# Shaping a nanobody against a helical DUF1476 surface

A phenylalanine sits at the centre of this site, among helices that also present small hydrophobic and charged side chains. The target is a DUF1476 domain-containing protein from Lichenibacterium, and the binder is a nanobody. All structures and outcomes here are computed rather than measured, and real binding could differ.

Target sequence: MTTFDDRERAFENLFAHDQDLAFRAQARRNRDIGLWAAGQLGQSGEAADLYASQVLMASVEKGGTEAVIAKVREDLARHGVAVSDHQIRHRMDEMLASAIDHVKHD

Starting nanobody: QVQLVESGGGLVRTGGSLRLSCAASGSGHNIILTKWYRQAPGLQREWIATILSSDTKEYASSVEGRFTGSRENEETVYLYLNNLEPEDTAVYYCEVFIIATLKTYWGQGTQVTVSS

The two are predicted to dock like this:
């Protein structure tokens, strides 16, 4: 029989685990949107991987999701590709769902 | 493959200081997030610090003010242990998140022994 204390401890453990999963999923999402953007910039192979790493680092260094969106929009605009913040955010939301599923099976 | 090597442990007197390092081997391995843990004999592993690549750092209350984490470069991070006490005696571990693989890695641990 589960007591209140046992149930509370189980929720706390799940919450801690979910925070780690959330971080890893967000990191994967940010790299994935970077890879997508690299493709729009005509990059492949190592160049695309480097760009995606720079996009992920922007999230860590400059302000999370909004920094990623700004970097991708500006880089694409400079390359003549017009994509709105809404379109980028929508792609990132789809990528987050996939990233969560991937991280859970790591 | 990514290999994570901890070093800098040793024997030190109470009040002394040590610098632990955690280094990822191989080219292109950027450390983004570092967590430090320790495990004293007979006790469970204890989280002691989380260091993000920016200025975001968190410490357990047992070490706050005495321990400081820092990033040396993209592949190496440090944990400075100051004002050490016998109760700090433990094996210290780092866990790092590597950008190139999007995975976390653990080091083998480095022994810290604080004598009275």
């Amino acid at each position: 029989m589960t007591t209140f204390d046992d149930r509370e401890r189980a929720f706390e453990n799940l919450f801690a685990h979910d925070q780690d999963l959330a971080f890893r999923a967000q990191a994967r999402r940010n790299r994935d949107i970077g890879l997508w953007a690299a493709g729009q910039l005509g990059q492949s192979g190592e160049a695309a991987d480097l760009y995606a790493s720079q996009v992920l680092m922007a999230s860590v260094e400059k302000g999370g999701t909004e920094a990623v969106i700004a970097k991708v929009r500006e880089d694409l605009a400079r390359h003549g590709v017009a994509v709105s913040d809404h379109q980028i955010r929508h792609r990132m939301d789809e990528m987050l769902a996939s990233a969560i599923d991937h991280v859970k099976h790591d | 493959q990514v290999q994570l090597v901890e070093s800098g442990g040793g024997l030190v007197r109470t009040g002394g200081s040590l610098r632990l390092s955690c280094a990822a081997s191989g080219s292109g391995h950027n450390i983004i997030l570092t967590k430090w843990y320790r495990q004293a004999p007979g006790l469970q592993r204890e989280w002691i610090a989380t260091i993000l690549s920016s200025d975001t750092k968190e410490y357990a209350s047992s070490v706050e003010g005495r321990f400081t984490g820092s990033r040396e470069n993209e592949e190496t991070v440090y944990l400075y242990l100051n004002n050490l006490e016998p109760e700090d005696t433990a094996v210290y571990y780092c866990e790092v998140f590597i950008i190139a693989t999007l995975k976390t890695y653990w080091g083998q641990g480095t022994q810290v022994t604080v004598s009275s």

Numbering runs sequentially along each chain, without an antibody scheme. Every substitution is in the binder, and each variant is built on and compared with the reference, the best design so far.

## 1. What does leucine 52 to arginine do?

Result: Predicted affinity rises, and this becomes the reference. Both side chains at this CDR2 position rest against the target's Phe23. Arginine may suit the ring better because it offers a long stem and a flat, positive tip, a common partner for aromatics.

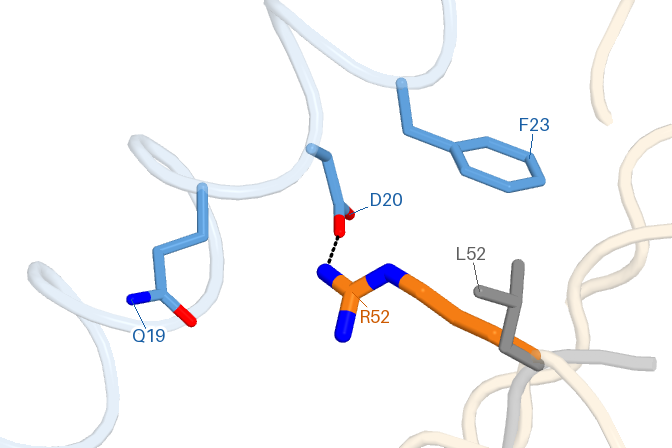
Leucine 52 to arginine near target Gln19, Asp20 and Phe23, with the old binder laid onto the new pose, the old side chain gray, the new one orange and target residues blue. Here and below, any dashes link polar atoms that lie close in one sampled model; the discussion ignores those that don't recur across predictions.

## 2. What follows from serine 54 to aspartate?

Result: Predicted affinity rises, and Asp54 is carried forward. Neither residue holds a steady target contact from this spot in CDR2. Elsewhere, binder Arg45 gains a backbone hydrogen bond to target Asn13, while binder Ile32 leaves target Leu56 and binder Ile99 leaves target Ser53. The benefit is presumably indirect.

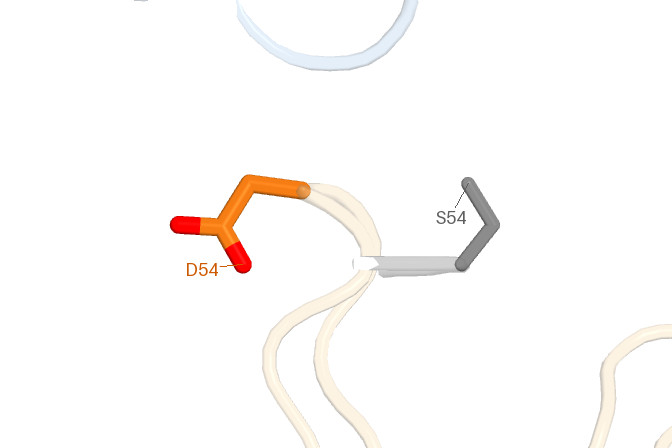
Serine 54 to aspartate, with the old binder laid onto the new pose and no target residue near enough to draw.

## 3. How does leucine 102 to tryptophan fare?

Result: Predicted affinity falls, so Leu102 stays. In CDR3, tryptophan keeps leucine's contacts with target Ala27, Arg28 and Arg31 and adds Leu56. However, binder Phe97 loses target Arg24 and Ala27, and binder Trp47 loses target Asn13. The bulky ring may gain its contact by displacing others.

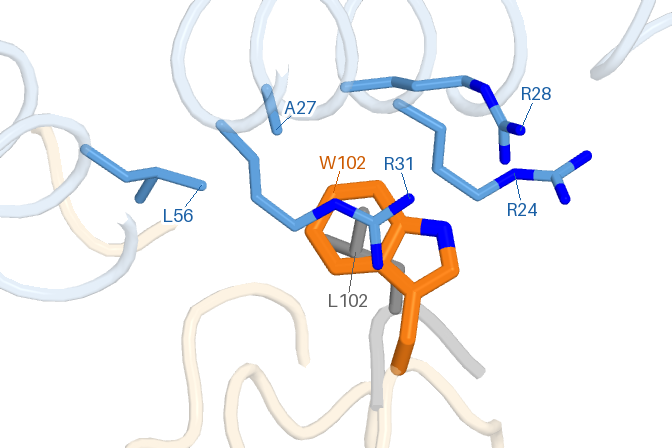
Leucine 102 to tryptophan beside target Arg24, Ala27, Arg28, Arg31 and Leu56.

## 4. What about isoleucine 99 to leucine?

Result: This CDR3 substitution raises predicted affinity and joins the reference. Isoleucine lies against target Leu56 and Met57, and leucine also reaches target Ser53. The binder's own Ser53 gains a hydrogen bond to the backbone of target Val60. Moving the side chain's branch outward probably improves the fit to this hydrophobic patch.

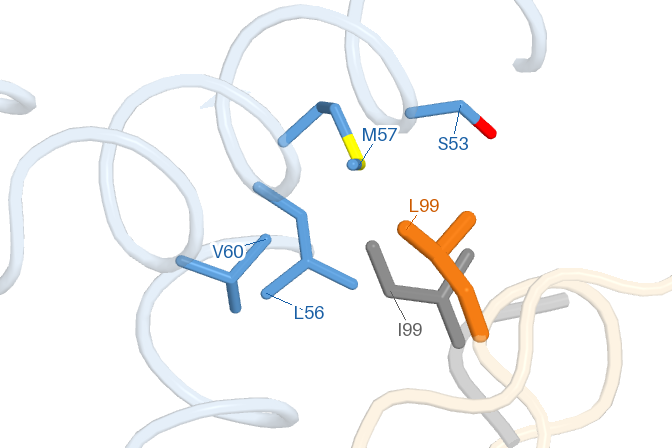
Isoleucine 99 to leucine beside target Ser53, Leu56, Met57 and Val60.

## 5. What comes of isoleucine 32 to phenylalanine?

Result: Predicted affinity falls, and Ile32 remains. From CDR1, isoleucine touches target Phe23 and Val60, and the ring adds Ala27. Despite further gains elsewhere, binder Phe97 loses target Phe23, and binder Ser53 loses its hydrogen bond to target Val60. The ring may be too large to sit here without disturbing its neighbours.

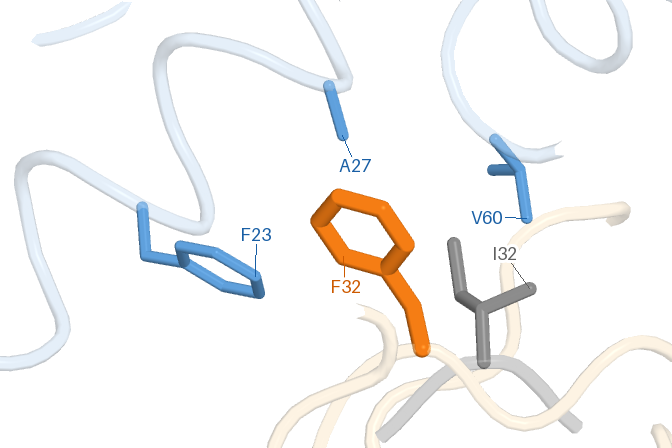
Isoleucine 32 to phenylalanine beside target Phe23, Ala27 and Val60.

## 6. How do isoleucine 32 to valine and arginine 52 to histidine act together?

Result: The pair lowers predicted affinity and is dropped. Val32 keeps target Phe23 but misses Val60. His52 leaves Phe23 to touch target Gln19 and hydrogen-bond to Asp20. The binder shifts position, gaining some contacts but losing others, including the salt bridge from its Glu46 to target Arg9. This variant cannot separate the two effects.

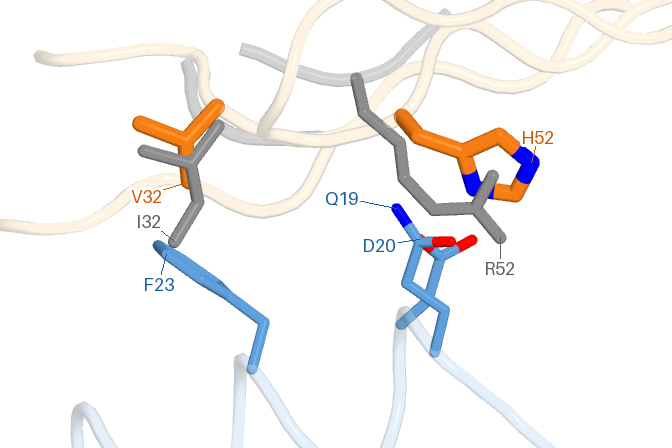
Arginine 52 to histidine and isoleucine 32 to valine near target Gln19, Asp20 and Phe23, with the old binder laid onto the new pose.

## 7. What does leucine 33 to proline do?

Result: Predicted affinity falls sharply, and Leu33 is kept. This CDR1 leucine sits against target Asp20 and Phe23, whereas the proline variant cannot be placed reliably on the target. Proline restricts the backbone and lacks an amide hydrogen, so it may distort the loop.

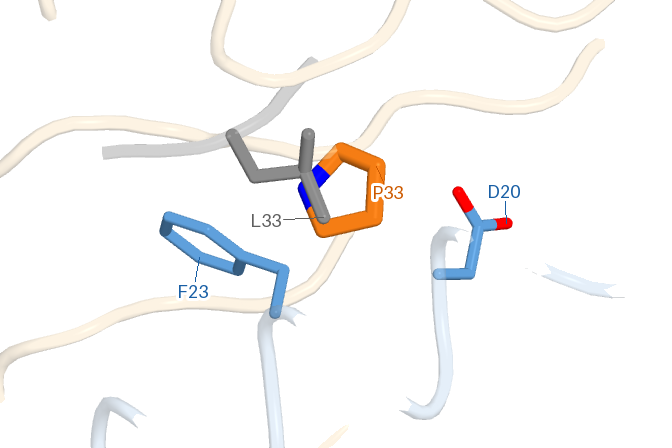
Leucine 33 to proline, shown with target Asp20 and Phe23.

## 8. How does leucine 33 to arginine fare?

Result: There is a large fall in predicted affinity, and the reference stands. Arginine keeps the contact with target Phe23 and forms a salt bridge with Asp20. Yet binder Lys35 stops packing against Asp20, and binder Trp47 loses target Glu12 and its backbone hydrogen bond to Asn13. In this setting, the charge pair apparently fails to offset the disruption.

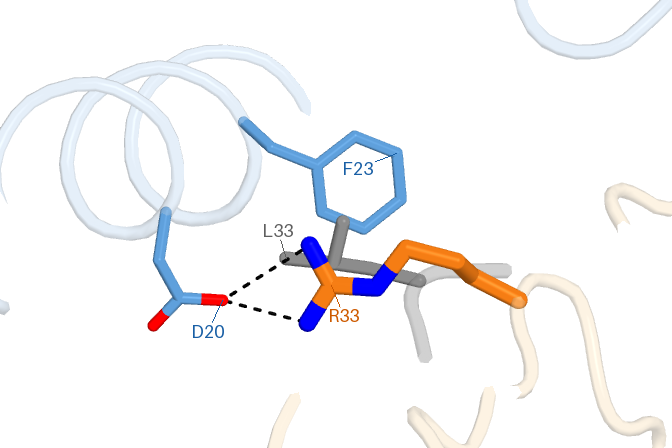
Leucine 33 to arginine beside target Asp20 and Phe23.

## 9. What follows from phenylalanine 97 to leucine with alanine 100 to valine?

Result: Predicted affinity falls, and neither CDR3 substitution is kept. Phe97 spans target Phe23, Arg24 and Ala27, while leucine reaches only Phe23. Val100 just grazes target Ser53, where alanine has no steady contact, and binder Asn30 picks up target Met57. Losing the broad ring is a plausible cause, though it is not isolated here.

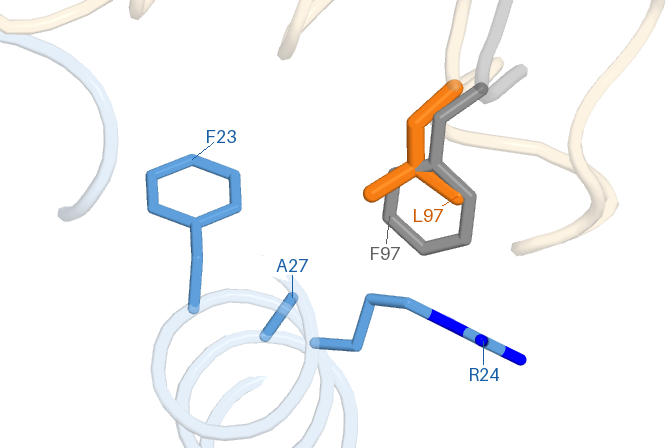
Phenylalanine 97 to leucine beside target Phe23, Arg24 and Ala27.

## 10. What does isoleucine 32 to valine do alone?

Result: Predicted affinity falls, so Ile32 stays. One carbon shorter, valine holds target Phe23 but not Val60, and binder Ser53 loses its hydrogen bond to Val60. New contacts with target Ala16 and Ala27 elsewhere do not seem to compensate. Valine could therefore account for at least part of the fall in variant 6.

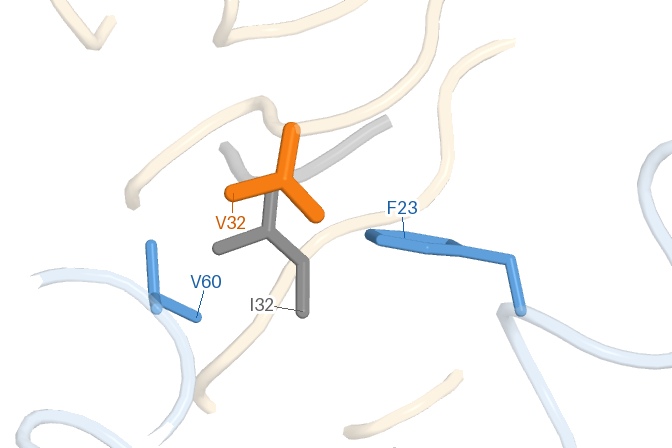
Isoleucine 32 to valine beside target Phe23 and Val60.

## 11. What about isoleucine 32 to phenylalanine with threonine 34 to alanine?

Result: Together they lower predicted affinity, and both are discarded. Position 34 in CDR1 has no steady target contact with either residue. Phe32 again adds target Ala27, while binder Phe97 loses target Phe23 and binder Ser53 loses its bond to target Val60. Trimming position 34 does not appear to make room for the ring.

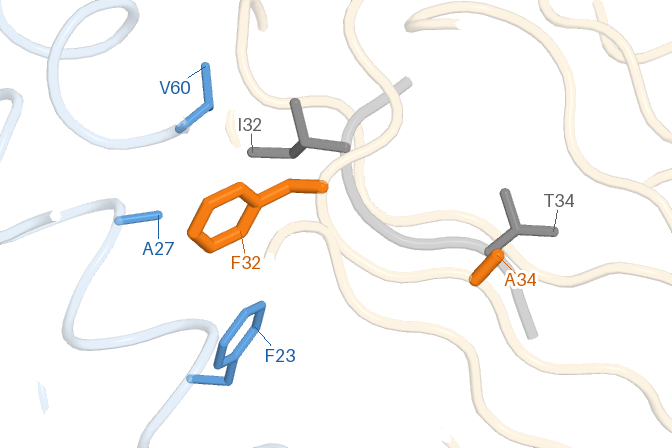
Isoleucine 32 to phenylalanine and threonine 34 to alanine, with target Phe23, Ala27 and Val60.

## 12. What comes of leucine 33 to arginine with glutamate 58 to phenylalanine?

Result: Predicted affinity rises, and both enter the reference. Arg33 forms a salt bridge with target Asp20 and touches Phe23, although it lies near the similarly charged target Arg24. In CDR2, Phe58 replaces glutamate's hydrogen bond to target Gln19 with packing. Binder Ile32 loses target Phe23, but the contacts lost in variant 8 survive.

The two variants differ only at position 58, so that substitution makes the difference when Arg33 is present. Phe58 is not tested with Leu33, leaving arginine's own contribution uncertain.

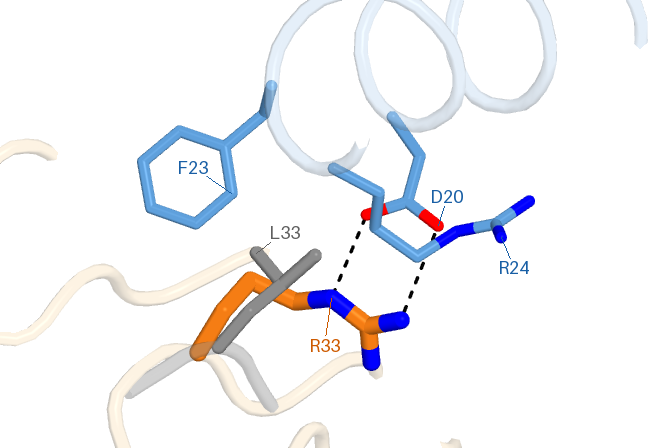
Leucine 33 to arginine beside target Asp20, Phe23 and Arg24.

## 13. How does arginine 52 to threonine fare?

Result: Predicted affinity falls steeply, and Arg52 is retained. Threonine still touches target Phe23, and binder Ile32 regains that ring, so the contacts alone do not explain the fall. As with leucine at this position, the missing length or positive charge may matter.

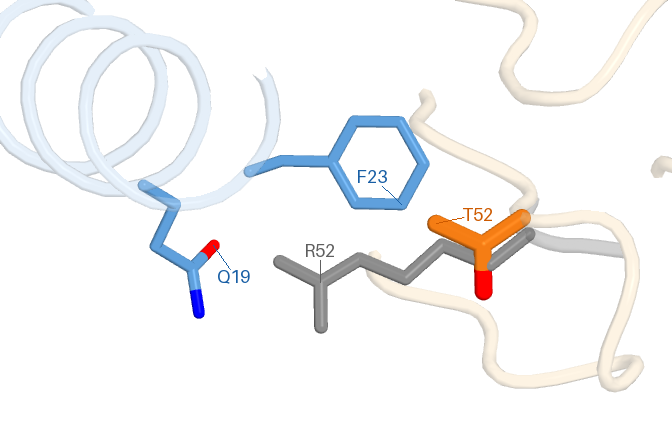
Arginine 52 to threonine beside target Gln19 and Phe23.

## 14. What does phenylalanine 58 to glutamine do?

Result: Predicted affinity holds about level, and Phe58 stays. Glutamine hydrogen-bonds to target Gln19 where the ring packs against it, and binder Trp47 gains packing with target Asn13. Since both neutral residues serve, variant 12 may owe more to removing glutamate's negative charge than to adding a ring.

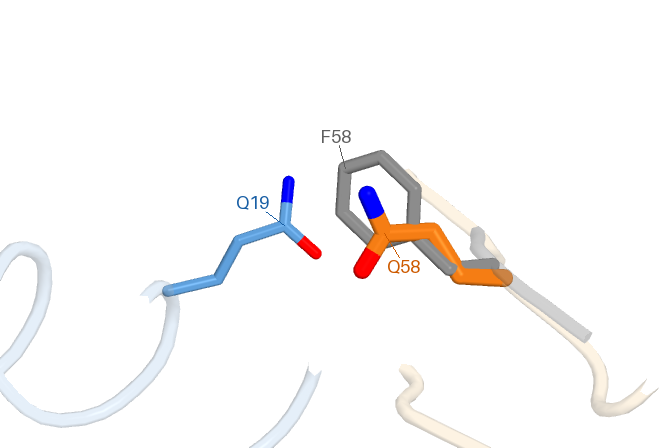
Phenylalanine 58 to glutamine beside target Gln19.

## 15. What does isoleucine 32 to phenylalanine do on this reference?

Result: Predicted affinity falls, leaving Ile32 in place. Isoleucine now touches only target Val60, while phenylalanine also reaches Phe23, Ala27 and Leu56. Binder Ser53 loses its hydrogen bond to the target's Val60 backbone, as in every Phe32 variant. That recurring loss may outweigh the wider packing.

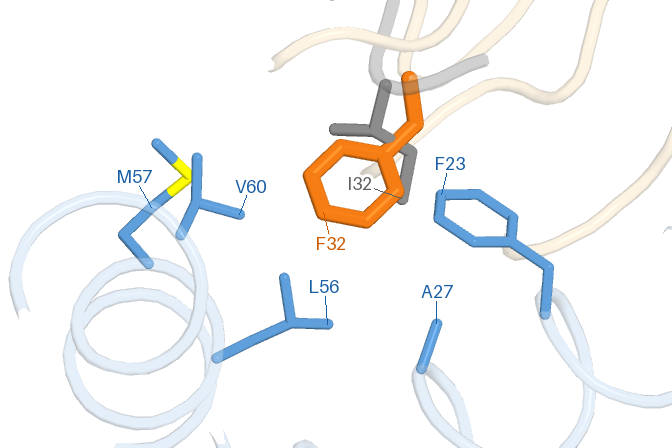
Isoleucine 32 to phenylalanine among target Phe23, Ala27, Leu56, Met57 and Val60.

## 16. What about glycine 28 to histidine?

Result: Predicted affinity is essentially unchanged, and Gly28 remains. Neither residue at this CDR1 position engages the target steadily, which probably explains the tolerance.

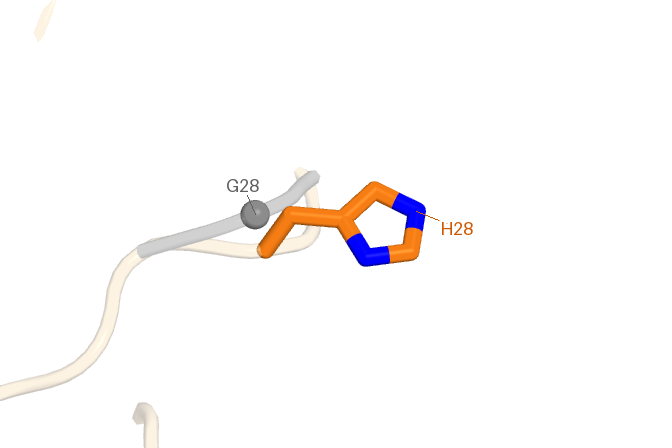
Glycine 28 to histidine, with no target residue near enough to draw.

## 17. What follows from alanine 100 to valine alone?

Result: The substitution leaves predicted affinity about the same and is not adopted. Neither side chain makes a lasting target contact. This points to Leu97 as the likelier cause of the fall in variant 9, although the reference has changed since then.

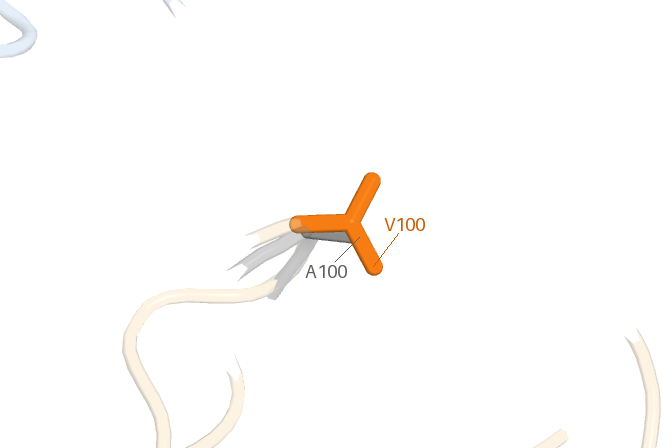
Alanine 100 to valine, with no target residue close enough to show.

## Which design is best overall?

Variant 12 is best, with a confidently modelled interface and predicted affinity far above the start. It carries Arg33, Arg52, Asp54, Phe58 and Leu99.

Final nanobody: QVQLVESGGGLVRTGGSLRLSCAASGSGHNIIRTKWYRQAPGLQREWIATIRSDDTKFYASSVEGRFTGSRENEETVYLYLNNLEPEDTAVYYCEVFILATLKTYWGQGTQVTVSS

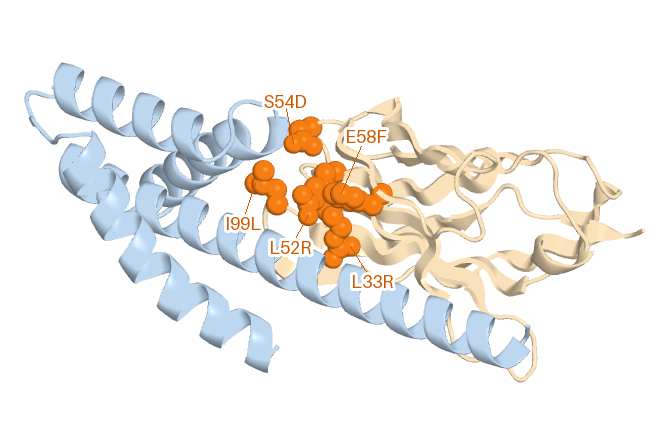
The whole final complex, with the target pale blue, the binder pale orange and side chains that differ from the start as orange spheres.

## What does this target want from a binder?

The predictions favor surrounding target Phe23 with long or broad side chains: binder Arg52, Arg33 and Phe97, the last also covering target Arg24 and Ala27. Target Asp20 takes salt bridges from binder Lys35 and Arg33, but Arg33 is favored only with Glu58 replaced. At binder position 58, neutral phenylalanine or glutamine suits target Gln19.

Medium-sized aliphatic residues are preferred nearby: binder Ile32 against target Val60, Leu99 against target Ser53, Leu56 and Met57, and Leu102 against target Arg28 and Arg31. Binder Ser53 and Asp54 hydrogen-bond to the target's Val60 backbone in the final model. Framework residues Arg45, Glu46, Trp47 and Ser61, never varied here, hold the target's stretch from Glu8 to Ala16.

The predictions argue against proline at binder position 33, threonine at 52, valine or phenylalanine at 32, tryptophan at 102 and probably leucine at 97. Added contacts are a poor guide when they cost existing ones.